Designing a nanobody against bacterial ribosomal protein bL21

Target, large ribosomal subunit protein bL21: MFAVLKTGGKQYKVAKNDTFAVEKLAAEPGETVQFNDILMLGGDAVTVGVPFVADAAVQAEVVDQFKGPKTISYKKRRRKHSSQRKKGHRQQLTMVRVTEILASGAGKSGVKAAIGAGSAPAAAE

Starting nanobody, numbered sequentially along the chain: QVQLQESGGGLVQPGGSLRLSCAASGSIDDVFMLGWYRQPPGKQREWVATIIDYGRIYYADSVKGRFAISRDNAKNTVYLQMNDLKPEDTAVYYCNAQDEDSMSWGQGTQVTVSS

Modelled complex:
């Protein structure tokens, strides 16, 4: 069984035990989070959301927080060099490992939602 | 999107070693994560190892201490050194790469550890 989830404005097709990187989450390594925005579930049977599959989730353990490779667009570099301060950019990413795919029961799992770091309330508590 | 091709699989006795290679069709400098997975006969695919950069490497508990992942960016190649192989390591091994836009998978290479 696989799921297509949406987080950070992007979609990810994942299966149990997959490891992948998403936009940085407000979570620490070792924590388990749950992605609740499930566009579809697939495998032997298909369930498609409108827009999301109700009460479905992908649960994942946070493995690490890291920065991706440095990127500078040539087109952006030429155009923006004259109008903005240029700097190298590394995307902030969270590595996660899928622990479970729930076709139902997401609302009763007790696992906190995966929230992007830019959208989280001050999380020091 | 890079294309990936695994090689180096084969038949080996328990306790033996194999080195898998994964050649990329283009640069892997921009890739977020490079990794190895395996699919044992009749089972779901399972994660084996991931390398983010030269200092950040992760292993599944079942292979830790026996397998070593590495990358050579100049050759656009990822390696998996497998030592002290056991029958439960028998699987099709896949490498994968994730960049900003997609996750790419190789076609797989068969590793068989026969007792």
């Amino acid at each position: 069984m696989f799921a297509v989830l949406k987080t950070g404005g992007k979609q990810y097709k994942v299966a149990k035990n997959d490891t992948f990187a998403v936009e940085k989450l407000a979570a620490e390594p070792g924590e388990t989070v749950q992605f609740n925005d499930i566009l579809m579930l697939g495998g032997d049977a298909v369930t498609v959301g409108v827009p999301f599959v109700a009460d479905a989730a992908v649960q994942a353990e946070v493995v690490d927080q890291f920065k991706g490779p440095k990127t500078i667009s040539y087109k952006k570099r030429r155009r923006k060099h004259s109008s903005q301060r240029k700097k190298g950019h590394r995307q902030q990413l969270t590595m996660v490992r899928v622990t479970e795919i729930l076709a139902s029961g997401a609302g009763k799992s007790g696992v906190k939602a995966a929230i992007g770091a830019g959208s989280a309330p001050a999380a020091a508590e | 999107q890079v294309q990936l091709q695994e090689s180096g699989g084969g038949l080996v006795q328990p306790g033996g070693s194999l080195r898998l290679s994964c050649a990329a069709s283009g640069s892997i400098d921009d890739v977020f994560m490079l990794g190895w997975y395996r699919q044992p006969p009749g089972k779901q695919r399972e994660w084996v190892a991931t390398i983010i950069d030269y200092g950040r490497i992760y292993y599944a508990d079942s292979v830790k201490g026996r397998f070593a992942i590495s990358r050579d960016n100049a050759k656009n190649t990822v390696y998996l050194q497998m030592n002290d192989l056991k029958p439960e390591d028998t699987a099709v091994y896949y490498c994968n790469a994730q960049d900003e836009d997609s996750m790419s998978w190789g076609q797989g290479t068969q590793v068989t550890v026969s007792s």

The structures here are computed, and every binding outcome is inferred from them rather than measured.

Problem 1. The starting nanobody receives V31I in CDR1, D53L in CDR2, and E100Y and M103R in CDR3. What happens?

Solution. Binding is predicted to improve, and this becomes the working design. Y100 gives up a salt bridge to target K10 but keeps the backbone hydrogen bond. It lies against target G68, P69, T71 and Q91, hydrogen bonding to the backbones of P69 and Q91. R103 still touches target F20, adding a salt bridge to D18 and hydrogen bonds to the K13 and T19 backbones. These two probably matter most, since positions 31 and 53 make little or no contact, but neither is tested alone.

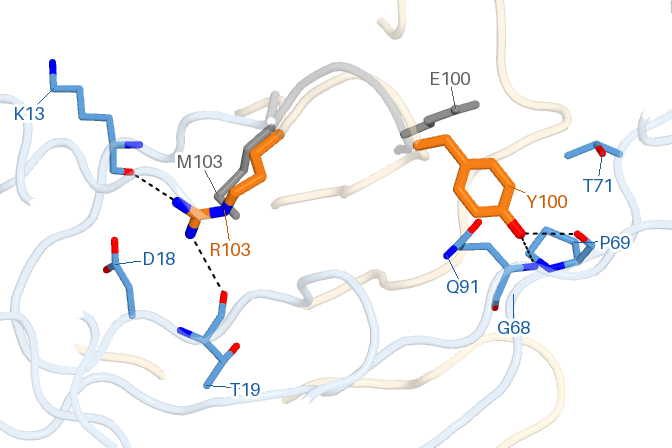
E100Y and M103R, with old side chains gray, new ones orange, and target residues including D18, P69 and Q91 blue. These views use one predicted model apiece and draw its polar contacts as dashes; the text counts only contacts that most of the models share.

Problem 2. How do D30E in CDR1, T50Y in CDR2, Y100K and R103L affect the working design?

Solution. They are expected to hurt badly and are dropped. Y50 stays against target M95 but loses threonine's hydrogen bond to T19, while E30 remains peripheral. K100 keeps only the backbone bond to target K10, and L103 has no lasting contact, so the recent CDR3 gains disappear.

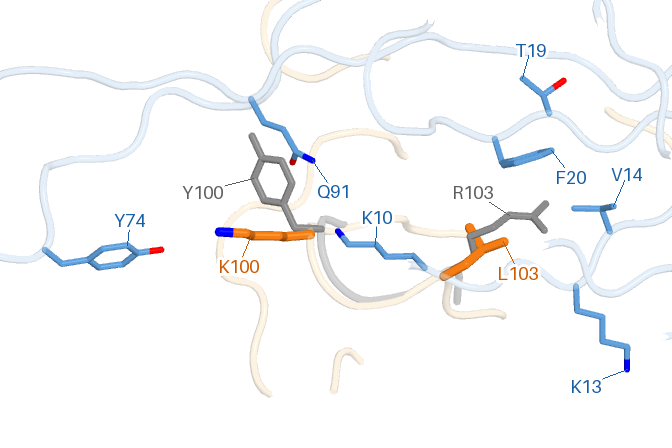
Y100K and R103L near target K10, F20 and Q91.

Problem 3. What follows from F32R in CDR1 and I52N in CDR2?

Solution. The pair is predicted to impair binding severely and is discarded. Previously, F32 touched target A21, F66, P69 and L93, and I52 touched target D64, F66 and M95. Polar replacements plausibly suit this largely hydrophobic surface poorly, though no reliable complex emerges to confirm it.

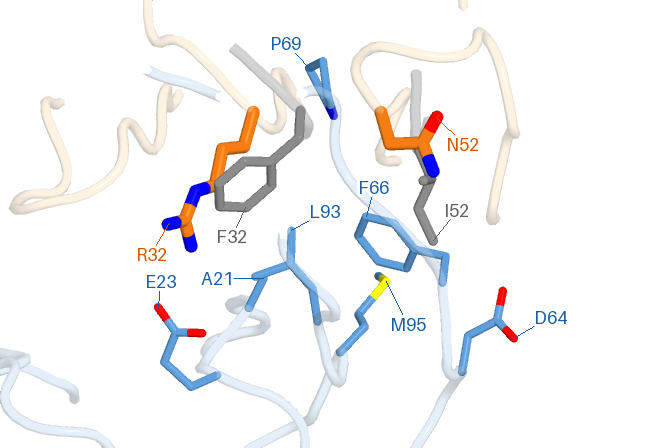
F32R and I52N near target F66, L93 and M95.

Problem 4. What about I31V and M33V in CDR1, with Y100S and R103I?

Solution. These are expected to hurt, so the working design stands. M33 reached target F20, F66 and M95, whereas the shorter valine reaches only M95. S100 retains just its backbone bond, and I103 cannot reproduce arginine's polar contacts.

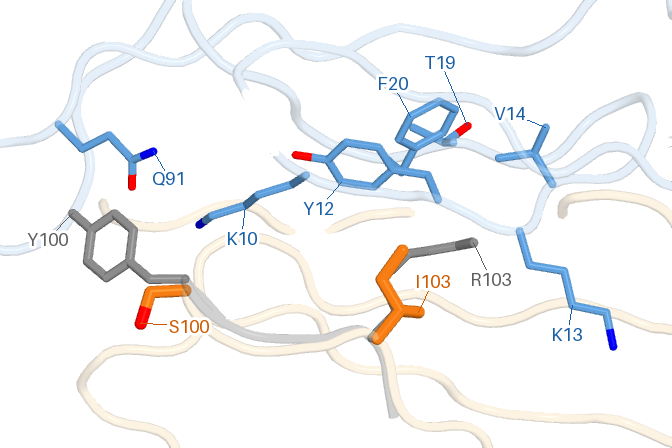
Y100S and R103I beside target K10, Y12 and F20.

Problem 5. How does a design with M33I, R56K in CDR2, and Q98M and Y100T in CDR3 fare?

Solution. Predicted binding is greatly impaired, and nothing is kept. The nanobody cannot be placed with confidence. Possible costs include losing the Y100 ring, disturbing R56's salt bridge to target D64, and removing Q98's hydrogen bond to the target A21 backbone.

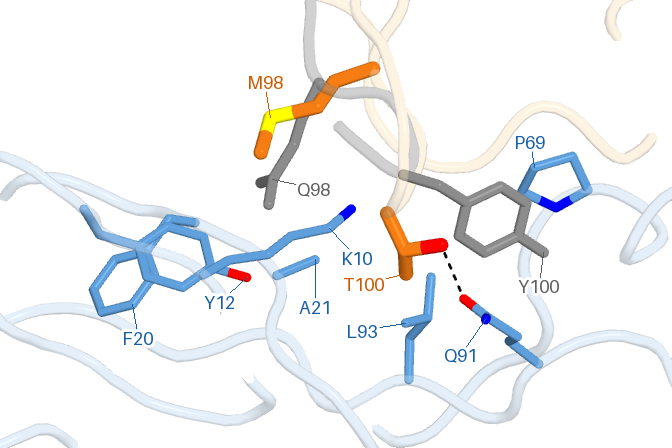
Y100T and Q98M near target A21, P69 and Q91.

Problem 6. What do M33K and Y100F do together?

Solution. They are expected to hurt severely and are rejected. With no dependable pose, the explanation is tentative: lysine brings a charge among hydrophobic target F20, F66 and M95, and phenylalanine lacks tyrosine's hydrogen-bonding hydroxyl.

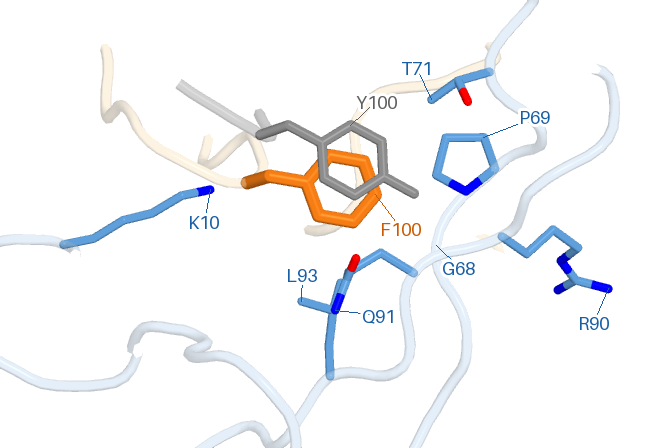
Y100F overlaid on the earlier design's pose, near target P69, T71 and Q91.

Problem 7. What is the effect of M33W with R103K?

Solution. A large impairment is predicted, and both are dropped. The new contacts are uncertain. Tryptophan may be too bulky for methionine's place, and lysine, though positive, may not bridge target K13, D18 and T19 as arginine's broader head does.

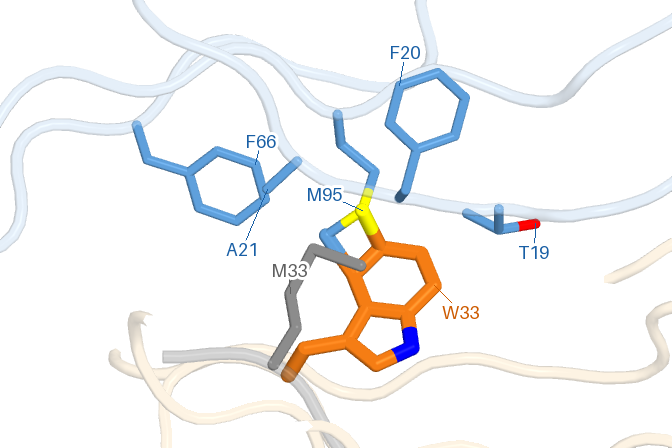
M33W among target F20, F66 and M95.

Problem 8. Suppose Y58P in CDR2 accompanies M33F, Q98I and R103N. What results?

Solution. The set is expected to hurt greatly and is abandoned. No trustworthy pose results. Proline removes a ring that rested on target V63, D64 and M95 and hydrogen bonded to D64, and it may distort the nanobody's backbone. Position 98 also loses its amide, and 103 its charge.

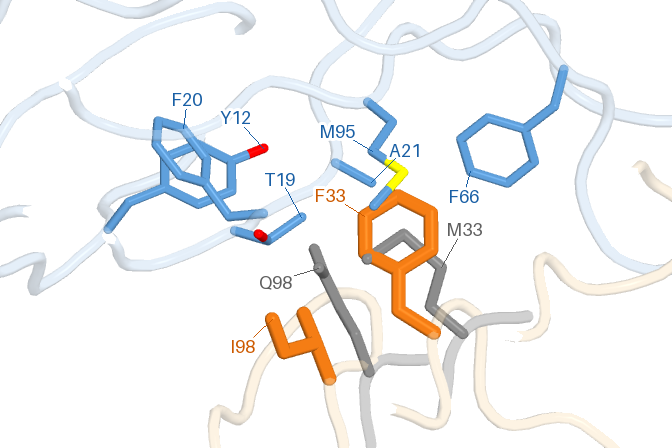
M33F and Q98I near target F20, A21 and F66.

Problem 9. How do Y58R, Q98R, Y100L and R103V compare with the working design?

Solution. They are predicted to impair binding sharply and are not retained. The binding geometry is unresolved, but removing both tyrosines and the arginine that paired with target D18 probably sacrifices several anchors at once.

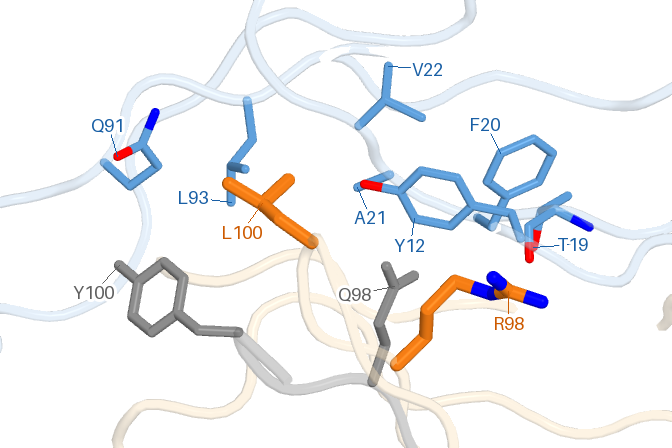
Y100L and Q98R overlaid on the earlier design's pose, near target F20, A21 and Q91.

Problem 10. What comes of D30T, Y58K, Q98Y and Y100W?

Solution. Modelled binding is heavily impaired, leaving the working design unchanged. K58 loses target M95 and the hydrogen bond to D64, and Y98 no longer bonds to target A21. W100 sits against target A21 and L93 without any of tyrosine's hydrogen bonds, suggesting that an aromatic ring alone is insufficient.

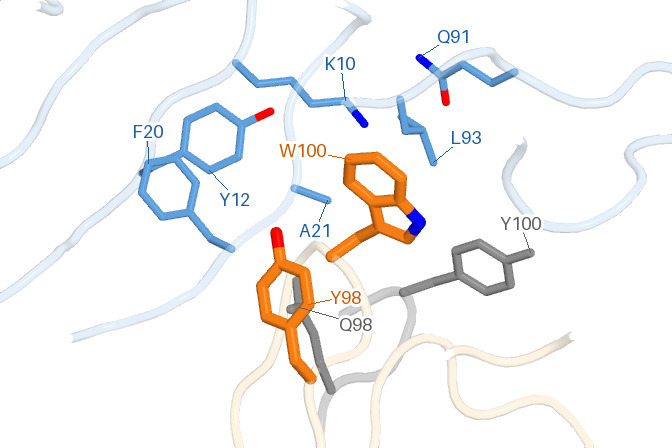
Y100W and Q98Y near target F20, A21 and L93, with the old binder overlaid on the new pose.

Problem 11. What happens with I31Y, F32N, R56Y and Y100F?

Solution. Together they are expected to hurt severely, and none is kept. The complex is too uncertain to read, but the substitutions remove F32's hydrophobic ring, Y100's hydroxyl and the charge that paired R56 with target D64.

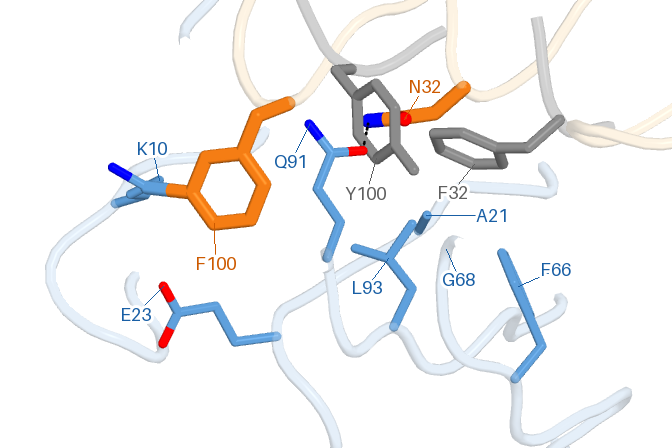
Y100F and F32N near target F66, Q91 and L93.

Problem 12. How does the working design respond to F32Y and Q98E?

Solution. The pair is predicted to impair binding and is set aside. Y32 gains a hydrogen bond to target Q91 but leaves A21, while the nanobody's Y100 loses its hold on target P69. E98 preserves the bond to target A21. One reading is that the added hydroxyl disturbs Y100's fit.

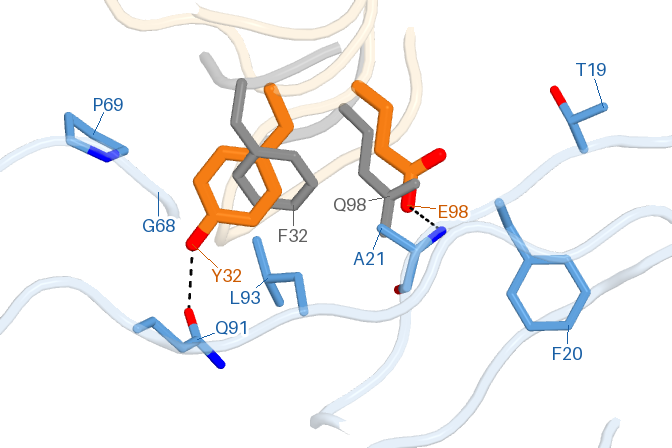
F32Y and Q98E near target A21, P69 and Q91.

Problem 13. What results from F32V, M33I, I52L and Y100E?

Solution. They are expected to hurt badly and are discarded. V32 and L52 touch only target F66, I33 touches only target A21, and E100 keeps just its backbone bond. Three of these substitutions preserve hydrophobicity, so size and shape seem to matter too.

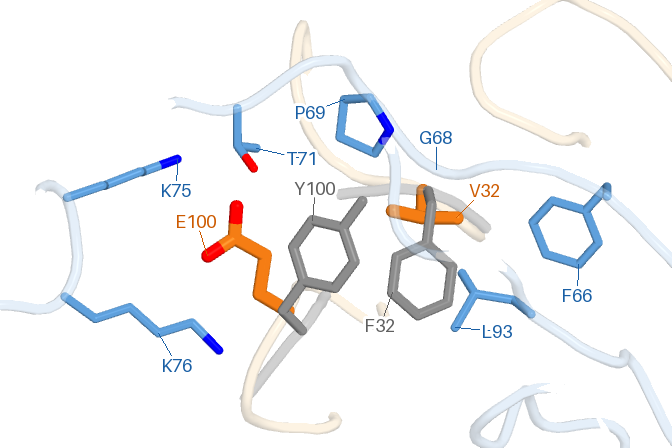
Y100E and F32V near target F66, P69 and T71.

Problem 14. What do D30L and Y58H do?

Solution. They are expected to help, and both join the working design. Where D30 only grazed target P69 and T71, L30 settles against that threonine. H58 preserves tyrosine's contacts with target V63, D64 and M95, including the hydrogen bond. Leucine's nonpolar contact may explain the gain, but the two effects cannot be separated.

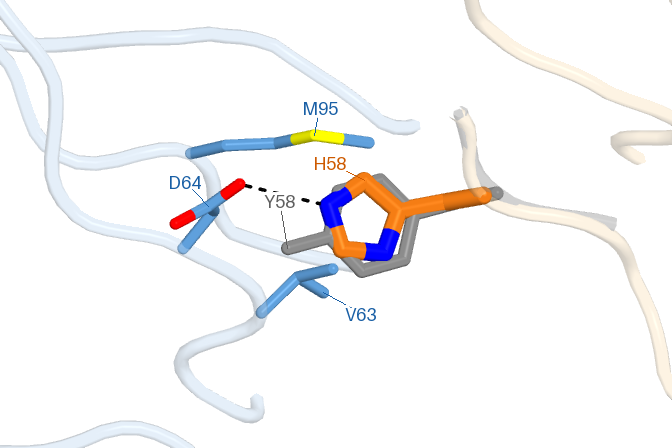
Y58H beside target V63, D64 and M95.

Problem 15. How do Q98E and D101Y, both in CDR3, affect this working design?

Solution. Predicted binding is essentially unchanged, and neither is adopted. E98 maintains the hydrogen bond to the target A21 backbone, and position 101 has no lasting contact before or after. This tolerance suggests that F32Y was the costlier substitution in design 12.

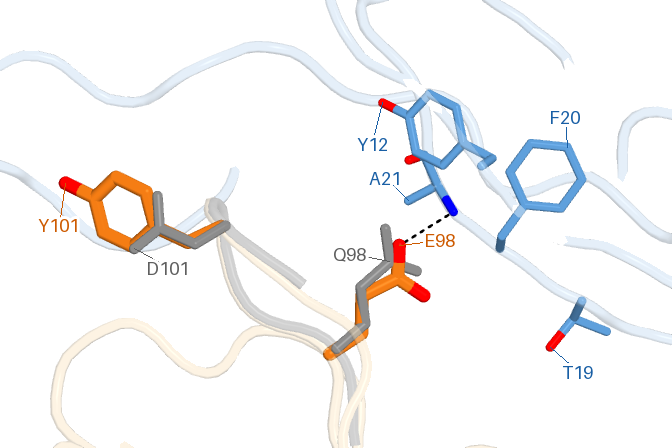
Q98E and D101Y with target Y12, F20 and A21.

Problem 16. What about I52N, R56S, Q98L and R103D?

Solution. They are predicted to impair binding greatly and are dropped. No pose is convincing, but the arginines that paired with target D64 and D18 are gone, and the new aspartate may repel D18. Position 52 also loses its hydrophobic character, and 98 its amide.

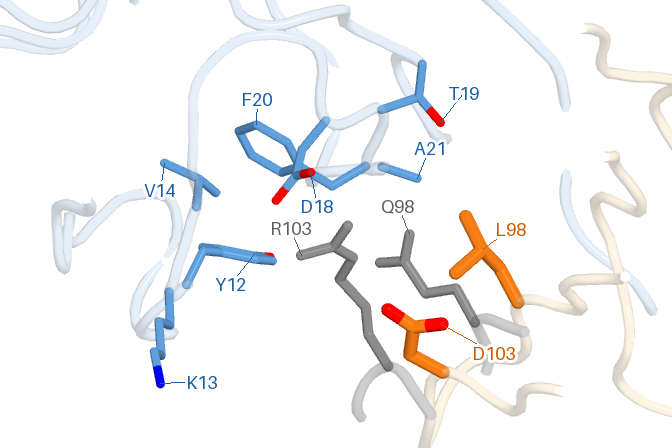
R103D and Q98L near target D18, F20 and A21.

Problem 17. What follows from M33F with Y100T?

Solution. The pair is expected to hurt severely, so the working design stays. F33 keeps methionine's partners and adds target T19 and A21. However, T100 retains only its backbone bond, and L30 loses target T71. The extra packing apparently cannot offset these losses, although F33 could carry its own cost.

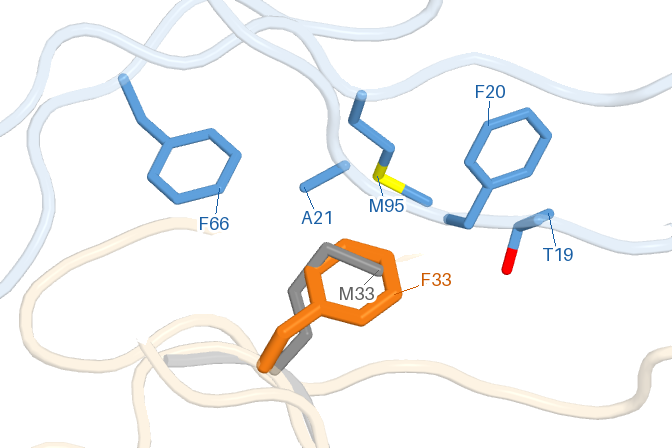
M33F among target T19, F20, A21, F66 and M95.

The best design overall is design 14, carrying D30L, V31I, D53L, Y58H, E100Y and M103R: QVQLQESGGGLVQPGGSLRLSCAASGSIDLIFMLGWYRQPPGKQREWVATIILYGRIHYADSVKGRFAISRDNAKNTVYLQMNDLKPEDTAVYYCNAQDYDSRSWGQGTQVTVSS

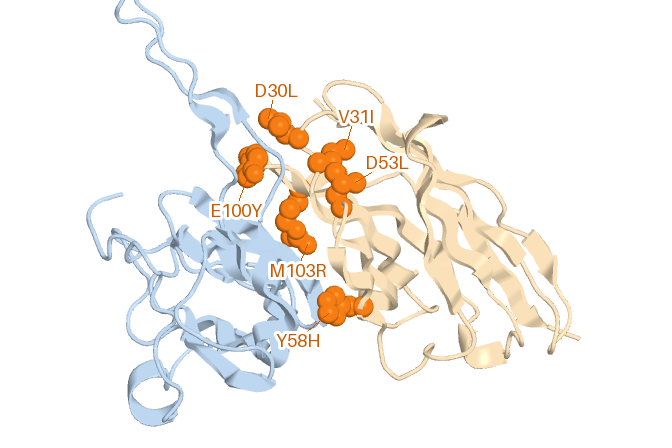
The whole final complex, with the target pale blue, the binder pale orange, and side chains that differ from the start as orange spheres.

The predictions favor a hydrophobic center, with nanobody F32, M33 and I52 covering target F20, A21, F66, L93 and M95. In CDR3 they favor tyrosine at 100, which combines packing with hydrogen bonding around target P69, and arginine at 103, which engages target D18 and the nearby backbone. Position 98 accepts glutamine or glutamate, both bonding to target A21.

Around that center, the favored design places L30 against target T71, and R56 and H58 against target D64. Its framework residues Y37, R45 and W47 together contact target D18, T19 and R97 but are never varied.

The predictions argue against polar or smaller residues in the hydrophobic center, bulky rings at 33, and replacing Y100 or R103, even with close relatives. Because substitutions always come in groups and the final modelled interface is only moderately confident, each preference remains an inference.